# Fitting a minibinder to an antitoxin's toxin-binding domain

A lone tyrosine stood out at the binding site, beside a strip of aliphatic side chains bordered by arginine and lysine. This largely helical surface belonged to our target, the antitoxin Xre/MbcA/ParS-like toxin-binding domain-containing protein from Comamonadaceae.

Target sequence: MRMTSNQVLTHSALRAGALLGLSHAALAQALGLDQSTASAMEHGLAELQGDTPSGQLALTLIKIYQSLTANVGGDEQACKQWVCSHNTGLVGTPALLMQSEGGLNAVLAYLQSMDAPQGR

Starting minibinder, 80 residues: SELERTEKAADKLIKRLAKEGYAALPDVESKMDKLAIKVVASQDPEVMKLFVEKNNEFLEVKEKVLKKYYKKHGLKPPNN

The two are predicted to dock like this:
């Protein structure tokens, strides 16, 4: 089997969601996908496209994972624990915020503010 | 450099497919998946191009290793 860049995006989004501890339903909701499309993606029968809203949400999710894992030094359990725990800076639980309108962007922006080089 | 020359040509094809064999496939695949995430996040078309090339090289070897394993053990390959 050979993978295209859209299939790499799709696979990476599914993998990032799993690494963050998101349920299949939470991931579908975060990407703005209905259940049948999300299920098809999980079975390799559909793919995201980078120039669509769901493709851009997937990119944002992937960036969230990348920023979060860098902040915790690659600790997968710390990533999952952060995602499911209340965060006072976000005034909410990241997993729930990711499923809300604009929530992926808000979570990413928060993580990037923690990435801001305090002296580079 | 373009995501560290696509993380050193997929970590020299994940250290030569971790010495090749059915048992090594899950670990190599996990490392490829995590690299794919970094590649997508980079938003660099040159990085993606090289990664796709290496990922397809891995998938070709995986297919061969799986076919050999199924034949040796009298198993039917999974559909799709």
């Amino acid at each position: 089997m050979r993978m295209t860049s859209n299939q790499v995006l799709t696979h990476s989004a599914l993998r990032a969601g799993a690494l963050l501890g998101l349920s299949h339903a939470a991931l579908a909701q975060a990407l703005g996908l209905d259940q049948s499309t999300a299920s098809a993606m999980e079975h390799g029968l559909a793919e995201l496209q980078g120039d669509t809203p769901s493709g851009q949400l997937a990119l944002t999710l992937i960036k969230i994972y990348q920023s979060l894992t860098a902040n915790v030094g690659g600790d997968e359990q710390a990533c999952k624990q952060w995602v499911c725990s209340h965060n006072t800076g976000l005034v909410g639980t990241p997993a729930l915020l990711m499923q809300s309108e604009g929530g992926l962007n808000a979570v990413l922006a928060y993580l990037q503010s923690m990435d801001a080089p305090q002296g580079r | 450099s373009e995501l560290e020359r696509t993380e050193k040509a997929a970590d020299k094809l994940i250290k030569r497919l971790a010495k090749e064999g059915y048992a090594a496939l899950p670990d190599v695949e996990s490392k490829m998946d995590k690299l794919a995430i970094k590649v997508v996040a980079s938003q660099d078309p040159e990085v993606m191009k090289l990664f796709v090339e290496k990922n397809n090289e891995f998938l070709e070897v995986k297919e061969k290793v799986l076919k050999k394993y199924y034949k040796k053990h009298g198993l039917k390959p999974p559909n799709n």

Every structure and outcome here came from computation, with nothing measured at the bench. Each step was compared with the parent sequence, meaning the best design up to that point.

## Step 1: D33H+K34V+Q43E

D33H+K34V+Q43E was predicted to boost binding and became the parent sequence. In the binder's loop, E43 turned a hydrogen bond with target K63 into a salt bridge. On helix 2, H33 gave up a hydrogen bond to target H11, and V34 lost a salt bridge to target E76. The new charge pair may have outweighed those losses, though no substitution was tested alone.

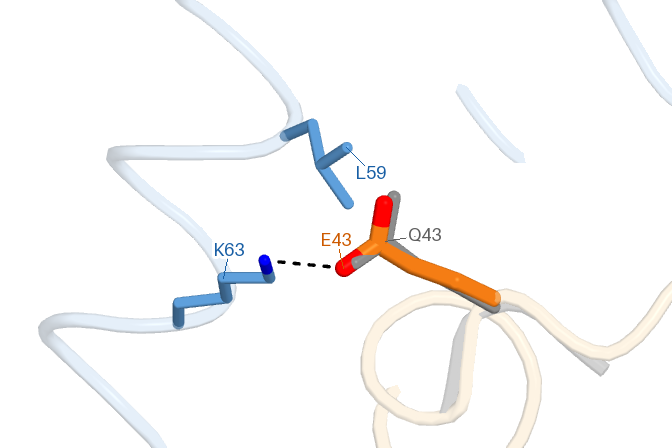
Q43E beside target L59 and K63, with the old side chain gray, the new one orange and target residues blue. Only one of the repeated predictions is pictured each time, with dashes for its possible hydrogen bonds; some don't hold up in repeat predictions, and the text doesn't count them.

## Step 2: D11E+A36G

D11E+A36G ranked worse. Position 11, on binder helix 1, had no lasting hold on the target either way. On helix 2, A36 had brushed target V8 and S12, whereas glycine grazed only S12. Glycine's flexibility may also have loosened the helix.

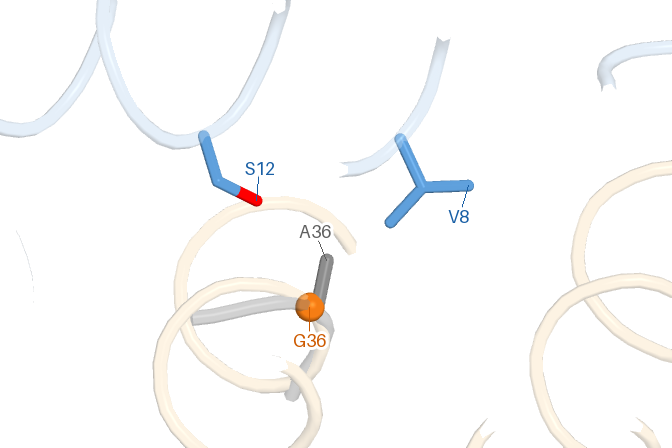
A36G beside target V8 and S12.

## Step 3: E43Q+V52I+F58Y

The calculation strongly disfavored E43Q+V52I+F58Y. Glutamine reduced the salt bridge with target K63 to a hydrogen bond, again suggesting that the charge mattered. On binder helix 3, residue 52 shifted from target S5 to T4, residue 58 stayed off the interface, and L59 lost target M3.

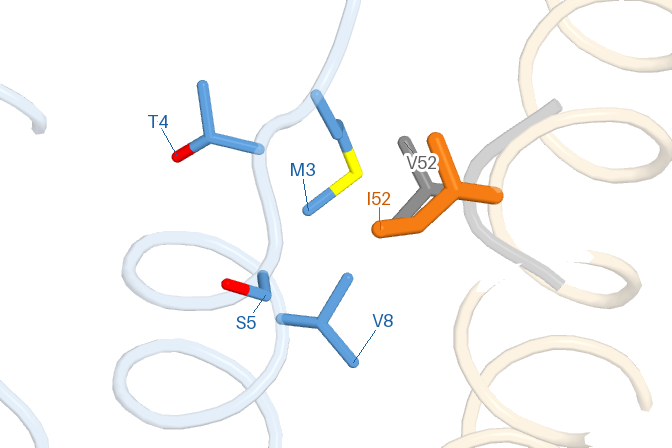
V52I among target M3, T4, S5 and V8.

## Step 4: H33D+K38T+L59M

H33D+K38T+L59M left the ranking about level and was not kept. D33 regained the hydrogen bond to target H11 and formed a salt bridge with R15. Residue 38 still skimmed target Q66, while M59 traded packing against target M3 for a light touch on M1. Gains and losses may have cancelled.

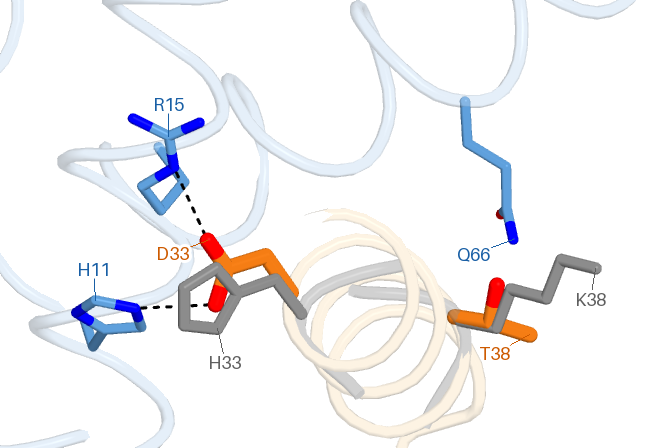
H33D+K38T with target H11, R15 and Q66.

## Step 5: A36I+I37V

A36I+I37V brought a large predicted loss, and the binder could no longer be placed reliably. In the parent sequence, I37 had rested against target S12, Y65 and Q66, with A36 close to V8 and S12. Perhaps isoleucine crowded position 36 while valine underfilled 37.

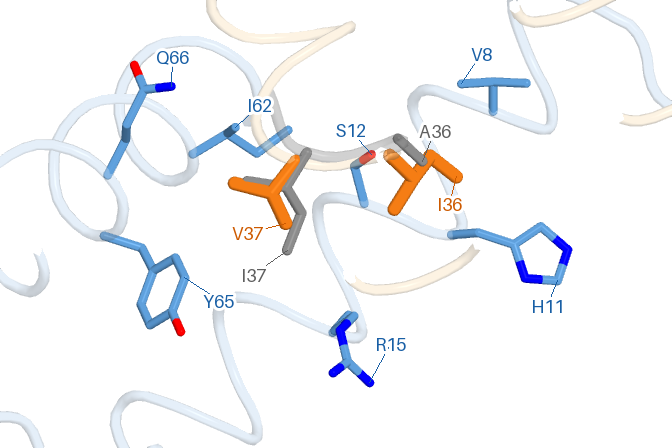
A36I+I37V with target V8, S12, Y65, Q66 and their neighbors.

## Step 6: V40Y+L59W

V40Y+L59W ranked far worse, with no dependable bound arrangement. Binder V40 had nestled against target L9 and I62, and binder L59 against M3. The aromatic rings may have been too large for those nonpolar contacts.

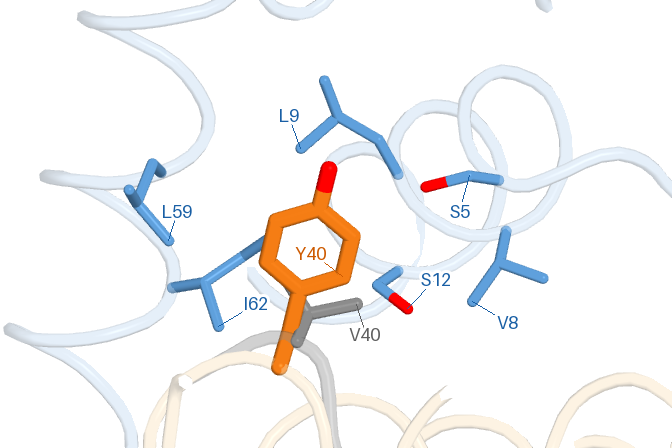
V40Y among target V8, L9, S12, L59 and I62.

## Step 7: F51L+L59K

F51L+L59K was predicted to diminish binding sharply. On helix 3, leucine scarcely reached target V8, which the F51 ring had covered. K59 stayed against target M3 and added a hydrogen bond to the M1 backbone, and nearby binder residues gained contacts too. Losing the ring, or putting charge beside methionine, plausibly cost more.

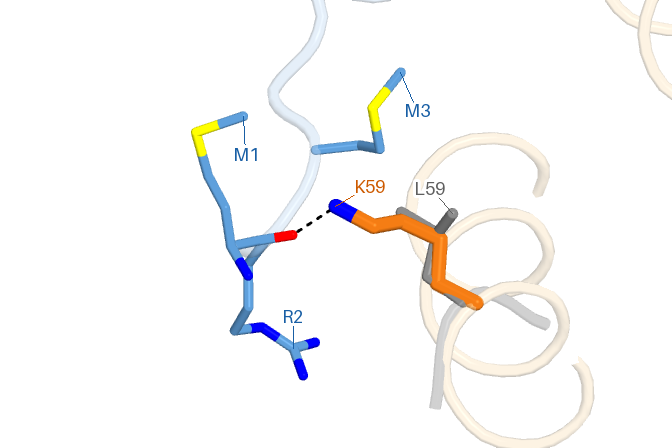
L59K beside target M1, R2 and M3.

## Step 8: I37F+V40A+E43R

I37F+V40A+E43R fell far below the parent sequence in the ranking. F37 spread farther, reaching target R15, A16, L19 and I62, but A40 lost L9 and only grazed L59 and I62. R43 hydrogen-bonded to target Q56 while bringing positive charge close to K63. Repulsion and poorer filling at 40 were the likely costs.

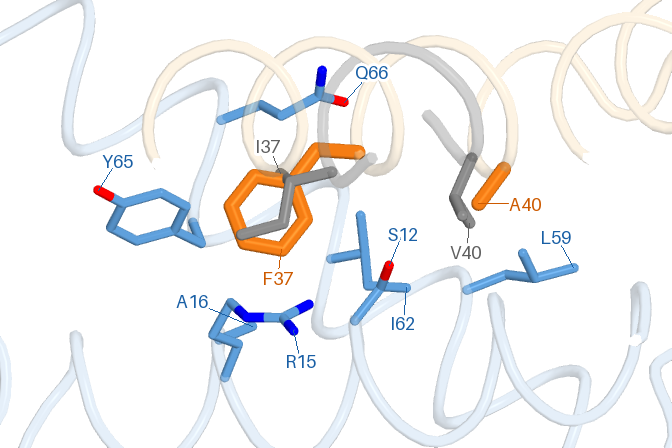
I37F+V40A with target R15, A16, L59, I62, Y65 and their neighbors.

## Step 9: H33D+V40L

The calculation favored H33D+V40L, which became the parent sequence. Where histidine had only brushed target R15, D33 made a salt bridge with it and a hydrogen bond to H11. The longer L40 kept target L9 and I62 and added V8. An acid facing arginine and a leucine facing aliphatic residues both made chemical sense, but their contributions were not separated.

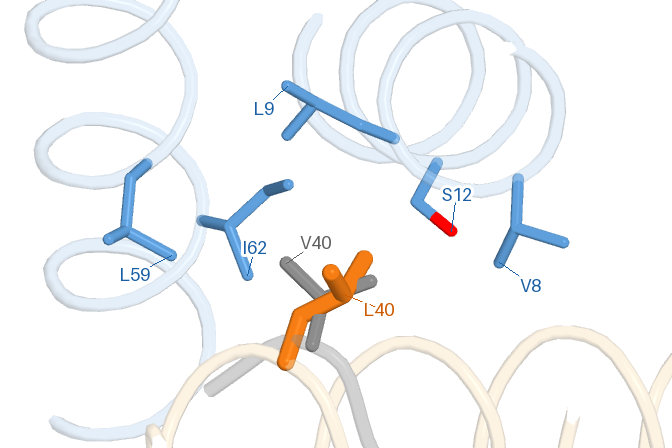
V40L among target V8, L9, S12, L59 and I62.

## Step 10: E43Y+M48Q

A large predicted loss followed E43Y+M48Q. Tyrosine stayed against target L59 but forfeited the K63 salt bridge. On helix 3, polar Q48 let go of target S5 and V8, where methionine had lain. Either loss could have driven the drop.

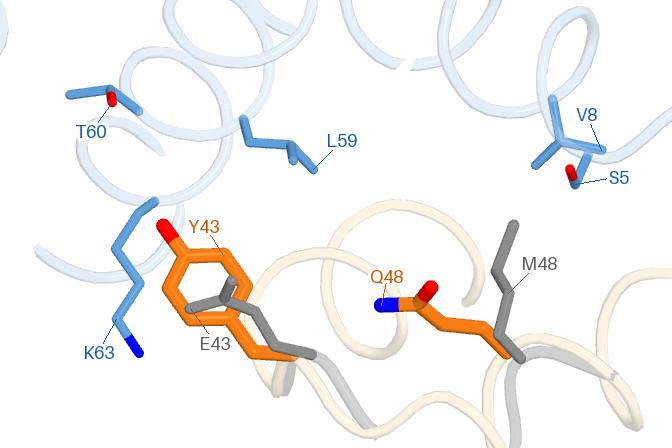
E43Y+M48Q with target S5, V8, L59 and K63.

## Step 11: I37F+E60T

I37F+E60T ranked about the same, so the parent sequence stood. F37 kept target I62 and Y65 and added S12, R15, A16, L19 and Q66, while T60 lost a faint contact with R2. The broader footprint may have been offset nearby, where binder L40 slipped off target V8 and A41 off Q66.

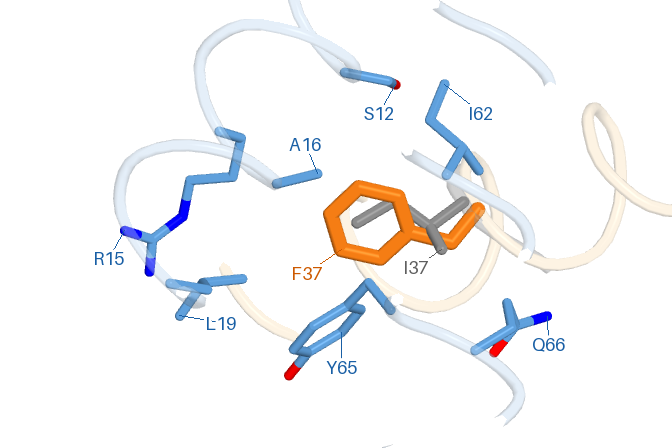
I37F among target S12, R15, A16, L19, I62, Y65 and Q66.

## Step 12: D33W+K38N+N56E

D33W+K38N+N56E was heavily disfavored by the calculation, and the binder shifted on the target. W33 leaned on target R15 without aspartate's polar bonds. N38 gained a hydrogen bond to target Q66, and E56 swapped a hydrogen bond to the M3 backbone for a salt bridge with R2. Those new bonds apparently could not make up for the old arrangement.

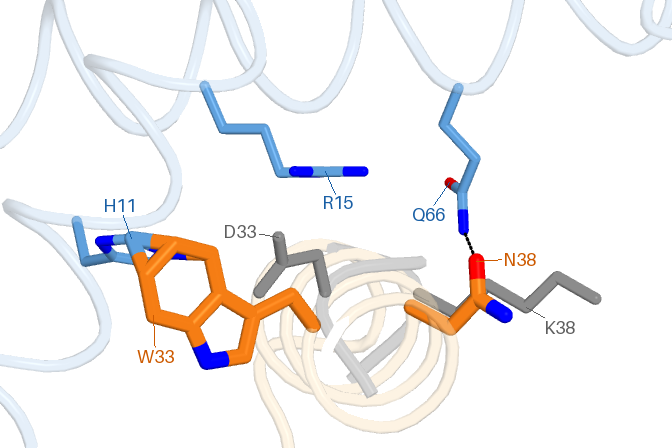
D33W+K38N with target H11, R15 and Q66.

## Step 13: L40V+V47L

L40V+V47L made little predicted difference and was not carried forward. Valine lost target V8 but held L9 and I62, while binder residue 47 made no lasting contact in either form. This cautioned against crediting leucine alone for step 9.

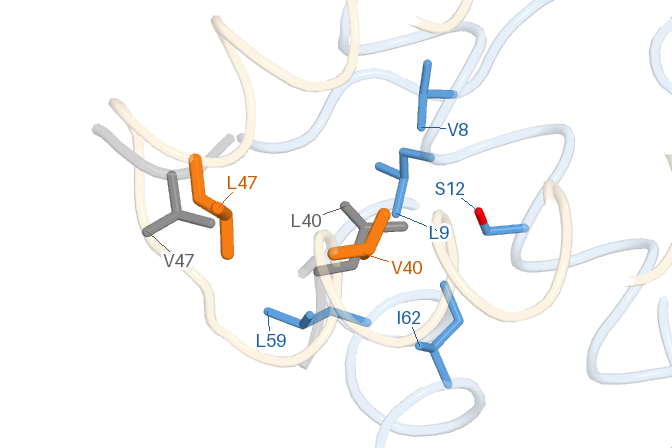
L40V+V47L with target V8, L9, S12, L59 and I62.

## Step 14: A41P+N56V+E60Q

With A41P+N56V+E60Q, predicted binding fell steeply and the binder's placement became uncertain. A41 had met target Q66, and proline there may have distorted helix 2. Valine lacked the amide that suited N56 to the target's M3 backbone, while E60 had only skimmed R2.

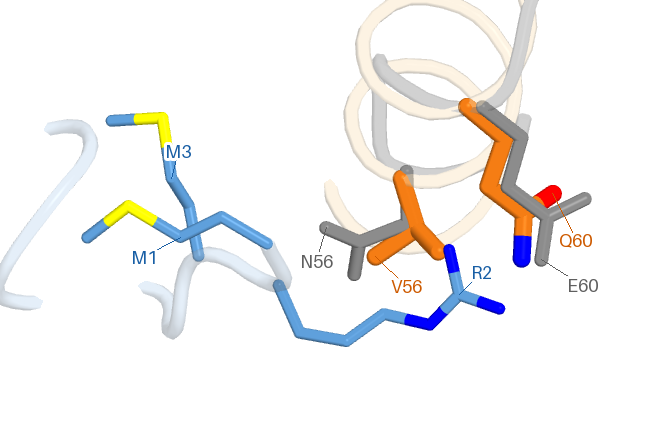
N56V+E60Q, laid onto the earlier design's pose, beside target M1, R2 and M3.

## Step 15: F51V+E60L

F51V+E60L ranked worse. V51 no longer reached target V8, and L60 lost the slight contact with R2. As in step 7, a smaller residue at 51 accompanied a loss, suggesting that the ring's reach was useful.

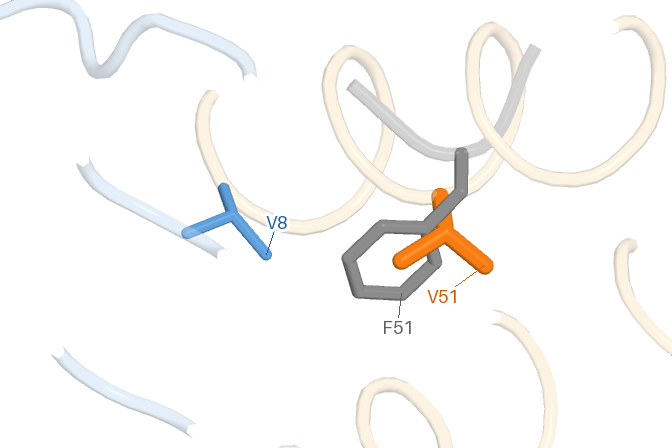
F51V beside target V8.

## Step 16: A36L+A41T+E43D

A36L+A41T+E43D was predicted to diminish binding greatly, leaving no trustworthy complex to inspect. Larger residues may have crowded the alanine sites, 36 near target V8 and S12 and 41 against Q66. The shorter aspartate might also have struggled to reach target K63.

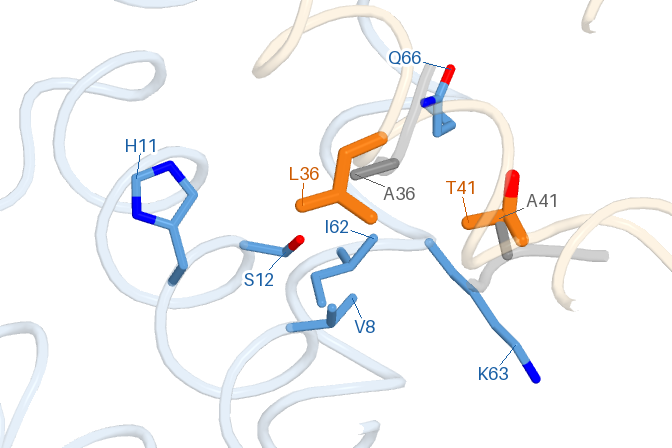
A36L+A41T with target V8, S12, K63, Q66 and their neighbors.

## Step 17: D33W+I37Q

D33W+I37Q ranked far worse. Tryptophan lay across target S12, R15, A16, L19 and Y65, but sacrificed the H11 hydrogen bond and R15 salt bridge. Q37 kept target Y65 and exchanged I62 for Q66. Wider contact seemed a poor replacement for matched chemistry.

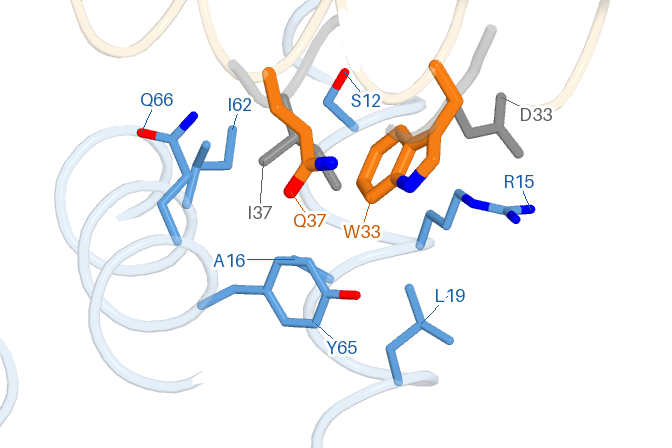
D33W+I37Q with target R15, L19, I62, Y65, Q66 and their neighbors.

## What the predictions favored

The best design came from step 9 and ranked far better than the start, differing from it by K34V+V40L+Q43E.

Final sequence: SELERTEKAADKLIKRLAKEGYAALPDVESKMDVLAIKVLASEDPEVMKLFVEKNNEFLEVKEKVLKKYYKKHGLKPPNN

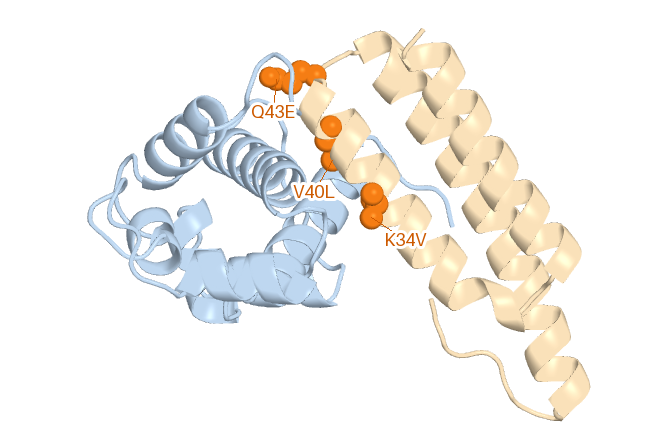
The final complex, with the target pale blue, the binder pale orange and side chains that differ from the start as orange spheres.

Because substitutions came in groups, preferences at single positions remained inferences. The predictions favored binder acids facing the target's positive charges: D33 at R15 and H11, and E43 at K63. Between them, they favored nonpolar side chains, with isoleucine or phenylalanine at 37 against target I62 and Y65, and leucine or valine at 40 against L9 and I62. Alanine suited the close approaches at 36 and 41. On helix 3, they favored M48 and F51 covering target V8, with N56 bonding to the backbone of target M3 and binder L59 resting against that methionine.

The changes to avoid, by these predictions, were bulk or glycine at 36, proline at 41, tryptophan at 33, alanine or tyrosine at 40, glutamine at 37 or 48, a smaller residue at 51, and giving up glutamate at 43 or asparagine at 56.